# An antibody Fv against UPF0102 protein EW640_00835

The target is the bacterial UPF0102 protein EW640_00835.

Target sequence: MKAQTLGRTGEDYATRYLECLGWTILHRNWRCSSGEIDIIARDGDTLVFVEVKTRIASWAGHPLEAITPIKLRTLRTLGLRFLAEGDEWYPKFRFDAIGILWSARQPDLQHVRDVQ

Starting Fv, numbered sequentially along the heavy (H:) and light (L:) chains: VH: EVQLVESGGGLVQPGGSLRLSCAASGFTFSSYYMVWVRQAPGKGLEWVAFIMNDGSITYYADTMKGRFTISRDNSKNTLYLQMNSLRAEDTAVYYCTRASRKSLYMDVWGQGTLVTVSS VL: DIQMTQSPSSLSASVGDRVTITCSASSSVKYIYWYQQKPGKSPKPWIYRTSNLYSGVPSRFSGSGSGTDFTLTISSLQPEDFATYYCQHNLIDSSTFGQGTKVEIK

Every structure and binding outcome here is predicted by computation, not measured.

## CDR-L1, CDR-L3 and the base of CDR-H3

Design 1 makes L:Y31T and L:D93N in the starting Fv, and predicted binding is far weaker. In the parent, L:Y31 in CDR-L1 hydrogen-bonds to the target's D87 (target residues carry no prefix), while L:D93 in CDR-L3 rests against T77 and forms a salt bridge with R81. The edited Fv has no reliable pose. Threonine may be too short to reach D87, and asparagine lacks the charge that pairs with arginine, so either edit could be responsible.

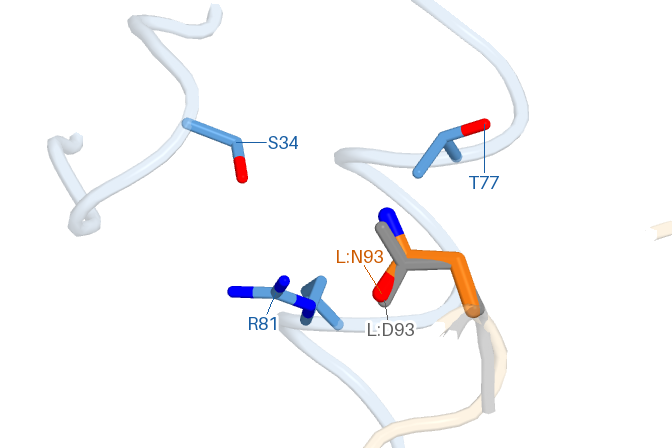
L:D93N overlaid on the parent's pose near S34, T77 and R81, with the old side chain gray, the new one orange and target residues blue. The close-ups each come from a single predicted structure, whose polar contacts are dashed; the discussion ignores those that don't recur across predictions.

Design 2, with H:A99S in CDR-H3, comes out ahead in the prediction. Neither alanine nor serine makes a lasting contact with the target, so the contacts do not explain the gain. The added hydroxyl might help support the loop's shape. This design becomes the parent.

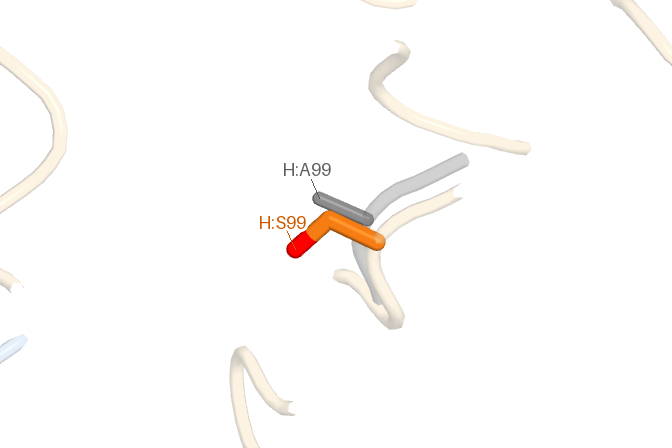
H:A99S, with no target residue close enough to show.

Design 3 combines L:Y31D and L:D93V, and its predicted affinity is much lower. The parent's hydrogen bond to D87 and salt bridge to R81 are again at stake, and no dependable pose emerges. Aspartate at L:31 would bring a negative charge toward D87, while valine offers R81 no polar partner. As in design 1, the effects cannot be separated. The parent stays.

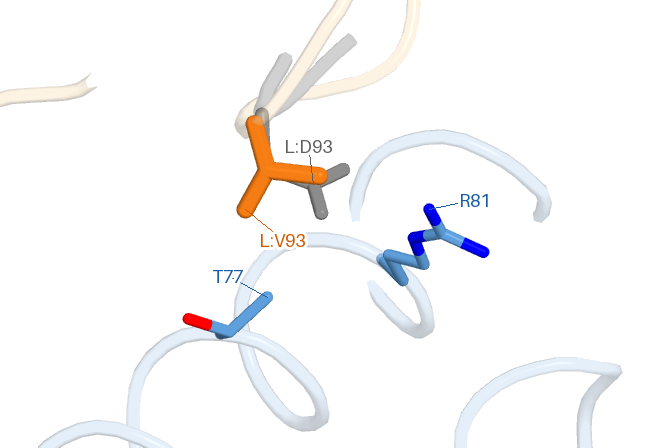
L:D93V superimposed on the parent's pose beside T77 and R81.

## The heavy-chain loops and the W89–F93 stretch

Design 4 introduces H:M52Q and H:R101Y and is expected to be a stronger binder. In CDR-H2, methionine only packs against F93, whereas glutamine lies against K92 and F93 and hydrogen-bonds to the F93 backbone. Its amide plausibly suits a strand with backbone groups available for pairing. In CDR-H3, tyrosine keeps arginine's packing on W89 and adds a hydrogen bond to it through the binder's backbone.

The pose also shifts. H:Y33 gains a hydrogen bond to the Y90 backbone and settles against P91 and F93. Meanwhile H:I57 leaves R76, and the hydrogen bonds from the H:T58 backbone to R73 and from H:Y59 to T77 disappear. The gain may come from this closer engagement of W89–F93, though neither edit can be credited alone. Both join H:A99S in the new parent.

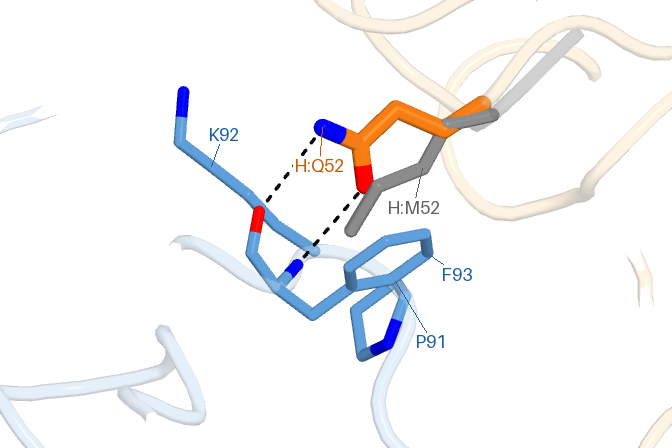
H:M52Q beside P91, K92 and F93, with the old binder overlaid on the new pose.

Design 5 tests H:M106F in CDR-H3, and predicted binding is essentially unchanged. Neither side chain steadily touches the target, and the position appears to tolerate this exchange of hydrophobic residues. The parent keeps methionine.

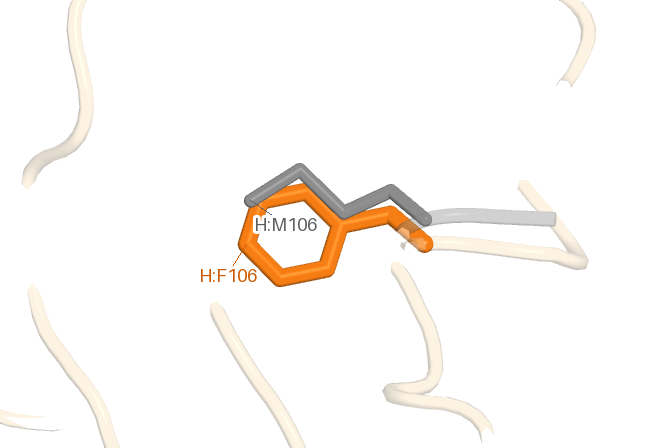
H:M106F, with no target residue within drawing range.

Design 6 carries H:I57F in CDR-H2, an edit predicted to weaken binding. Isoleucine sits against F93 and Q116, while the larger ring contacts R76, L80, F93 and F95 in a shifted pose. H:F50 now reaches L80 and H:Y59 hydrogen-bonds to R73, but H:Y33 loses P91, and H:N53 loses P91 and K92. Extra packing near the helix seems a poor trade for the hold on P91 and K92, and the edit is dropped.

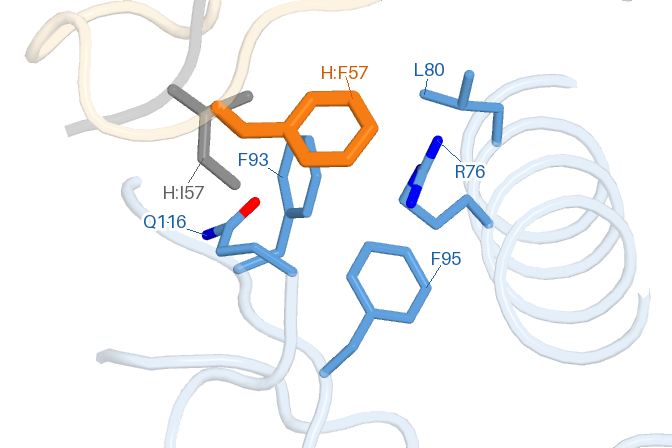
H:I57F among R76, L80, F93, F95 and Q116.

Design 7 makes H:Y33F in CDR-H1 and falls far behind in the prediction. Phenylalanine still packs against F93, but the hydrogen bond to the Y90 backbone and the contact with P91 are gone. L:D93 also loses its packing on R76, its partner in the parent's pose. Since only a hydroxyl is removed, that group probably helps seat the ring against the target's loop. Tyrosine stays.

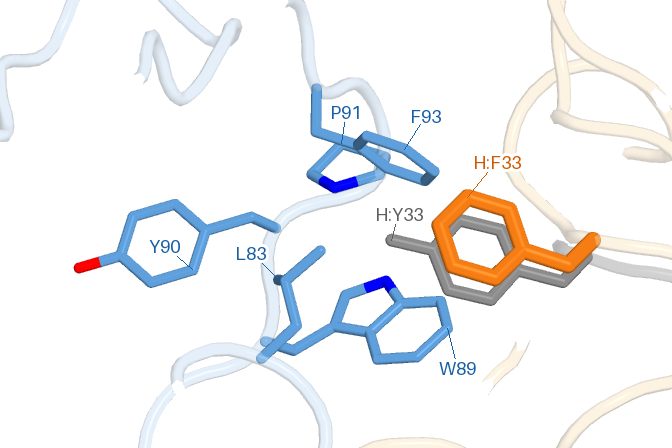
H:Y33F with L83, W89, Y90, P91 and F93.

Design 8 pairs H:N53R with H:Y59L, both in CDR-H2, and is expected to be a much weaker binder. In the parent, H:N53 nestles against P91 and K92, and H:Y59 spans R76, L80 and F93. The new pose is too uncertain to interpret. Arginine could crowd or repel K92, and leucine may cover less of the surface between helix and strand. Neither edit is kept.

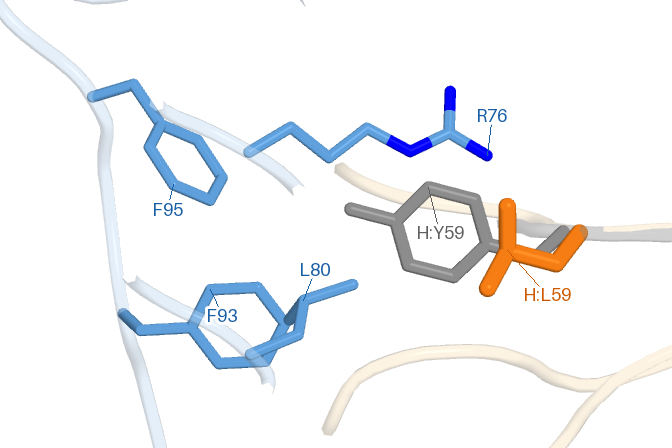
H:Y59L laid over the parent's pose near R76, L80, F93 and F95.

For design 9, with H:Y33Q and H:D54N, predicted affinity is lower. Glutamine only grazes P91 and F93 and does not reproduce tyrosine's bond to Y90. Asparagine at H:54, in CDR-H2, gives up the salt bridge with K92 and hydrogen-bonds to D114 instead. As the pose moves, H:I57 gains F95, H:Y101 gains P91 and H:L104 gains W89, while H:F50 loses F93, H:Q52 loses K92 and H:N53 loses P91. The new contacts may partly compensate, which could explain a smaller drop than with H:Y33F. The parent is retained.

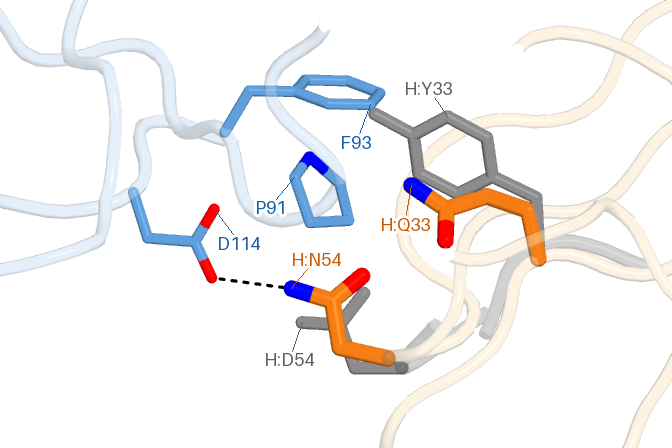
H:Y33Q and H:D54N near P91, F93 and D114, with the old binder superimposed on the new pose.

## The L80–D87 surface and the neighboring loop and strand

Design 10 brings together H:F50V and L:R49T, and predicted binding is much weaker. The parent's H:F50, in CDR-H2, packs against F93. L:R49, in CDR-L2, hydrogen-bonds to the backbones of A84 and G86 and forms a salt bridge with D87. No trustworthy pose is found. Valine may leave a gap beside F93, and threonine has neither arginine's reach nor its charge. Both edits are discarded.

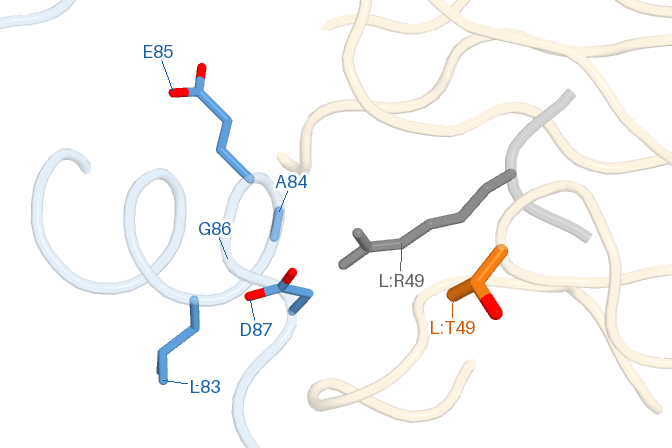
L:R49T with the target stretch L83, A84, E85, G86 and D87.

Design 11 installs H:D54Y and L:I92W and comes out far behind in the prediction. In the parent, H:D54 pairs with the charge of K92, and L:I92 in CDR-L3 fits against L80 and L83 on the helix. With no convincing pose, the cause is uncertain: tyrosine cannot form the salt bridge, and tryptophan may be too bulky for the leucine patch. The parent stands.

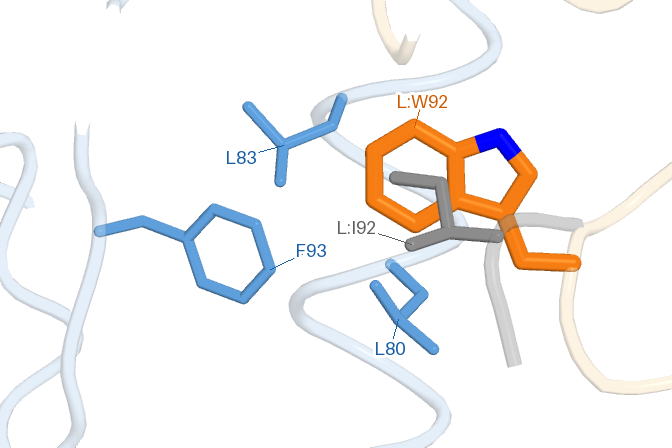
L:I92W near L80, L83 and F93.

Design 12's edits, H:K102F and L:R49K, are together predicted to weaken binding. In CDR-H3, phenylalanine packs against W89, which lysine only brushes. Lysine at L:49 preserves the D87 salt bridge and the bond to the G86 backbone, but loses A84. Arginine's broad guanidinium group may span these acceptors better than an amine can, although a cost from H:K102F cannot be excluded. Neither edit carries forward.

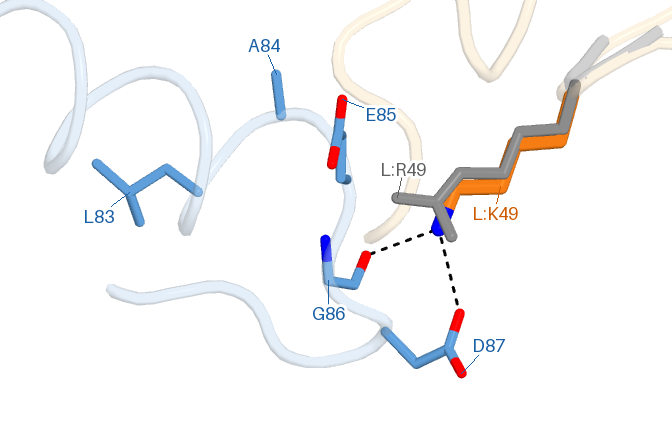
L:R49K alongside L83, A84, E85, G86 and D87.

Design 13 makes L:R49A alone, and predicted affinity is lower. Alanine has no lasting target contact, so the links to A84, G86 and D87 all disappear. This isolates a contribution from the arginine, which the parent keeps. The drop is smaller than in design 10, suggesting that H:F50V, or threonine itself, adds a penalty there.

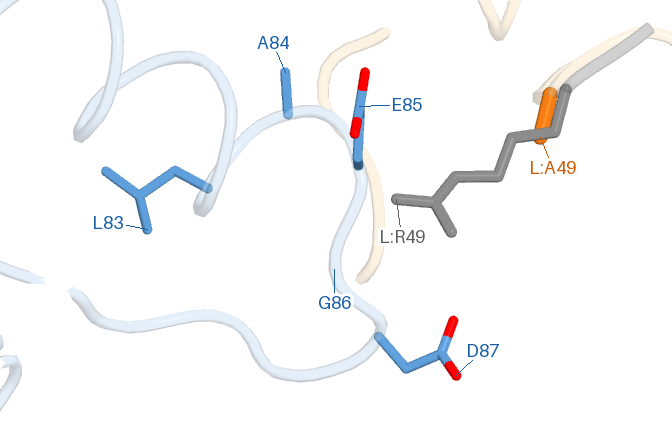
L:R49A facing L83, A84, E85, G86 and D87.

With H:Y32V and H:Q52N, design 14 is expected to be a far weaker binder. The parent's H:Y32, in CDR-H1, makes only glancing contact with W89, while H:Q52 packs along K92 and F93 and bonds to the F93 backbone. The edited Fv cannot be placed with confidence. Asparagine, a methylene shorter, may not reach that backbone, but valine could also disturb CDR-H1. The edits are not adopted.

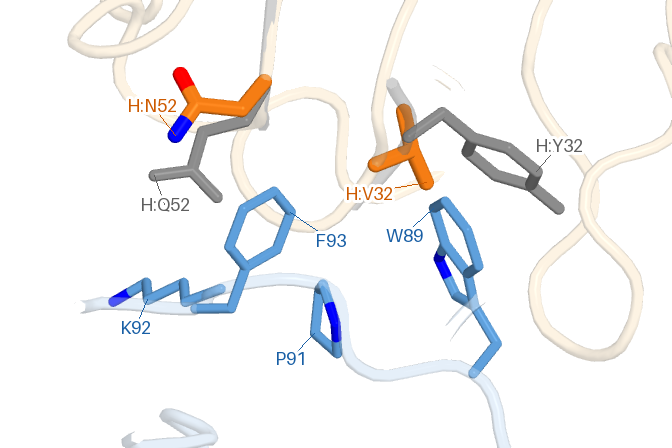
H:Q52N and H:Y32V near W89, P91, K92 and F93.

## What the target asks of a binder

Design 4 is the best overall, carrying H:A99S, H:M52Q and H:R101Y. Its predicted binding is far stronger than that of the starting Fv, and its modelled interface is moderately confident.

Final sequence: VH: EVQLVESGGGLVQPGGSLRLSCAASGFTFSSYYMVWVRQAPGKGLEWVAFIQNDGSITYYADTMKGRFTISRDNSKNTLYLQMNSLRAEDTAVYYCTRSSYKSLYMDVWGQGTLVTVSS VL: DIQMTQSPSSLSASVGDRVTITCSASSSVKYIYWYQQKPGKSPKPWIYRTSNLYSGVPSRFSGSGSGTDFTLTISSLQPEDFATYYCQHNLIDSSTFGQGTKVEIK

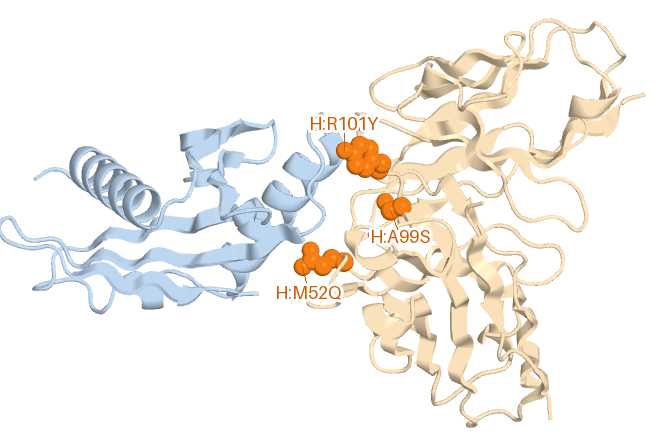
The whole final complex, with the target pale blue, the binder pale orange and side chains that differ from the start as orange spheres.

The predictions favor a heavy chain that combines packing with hydrogen bonds along W89–F93. Tyrosine at H:33, reaching the Y90 backbone, has the clearest support. Glutamine at H:52 and tyrosine at H:101 are favored as a pair, and serine at H:99 helps without a steady target contact. Around them, the model places aromatic H:F50 and H:Y59 and compact H:I57 against F93, with small, polar H:N53 and acidic H:D54 at K92.

On the light chain, the predictions favor arginine at L:49, where the target's helix ends and offers backbone acceptors beside D87. They are also consistent with keeping tyrosine at L:31 against E85, a medium-sized hydrophobic residue at L:92 against L80 and L83, and an acid at L:93 for R76, though these positions change only alongside other edits.

The predictions argue against removing the H:Y33 hydroxyl, truncating L:R49 or putting a bulky ring at H:57. Every design that gives up a salt bridge at H:54, L:49 or L:93 falls behind, and added packing offers no assured gain when it costs the hold on P91 and K92.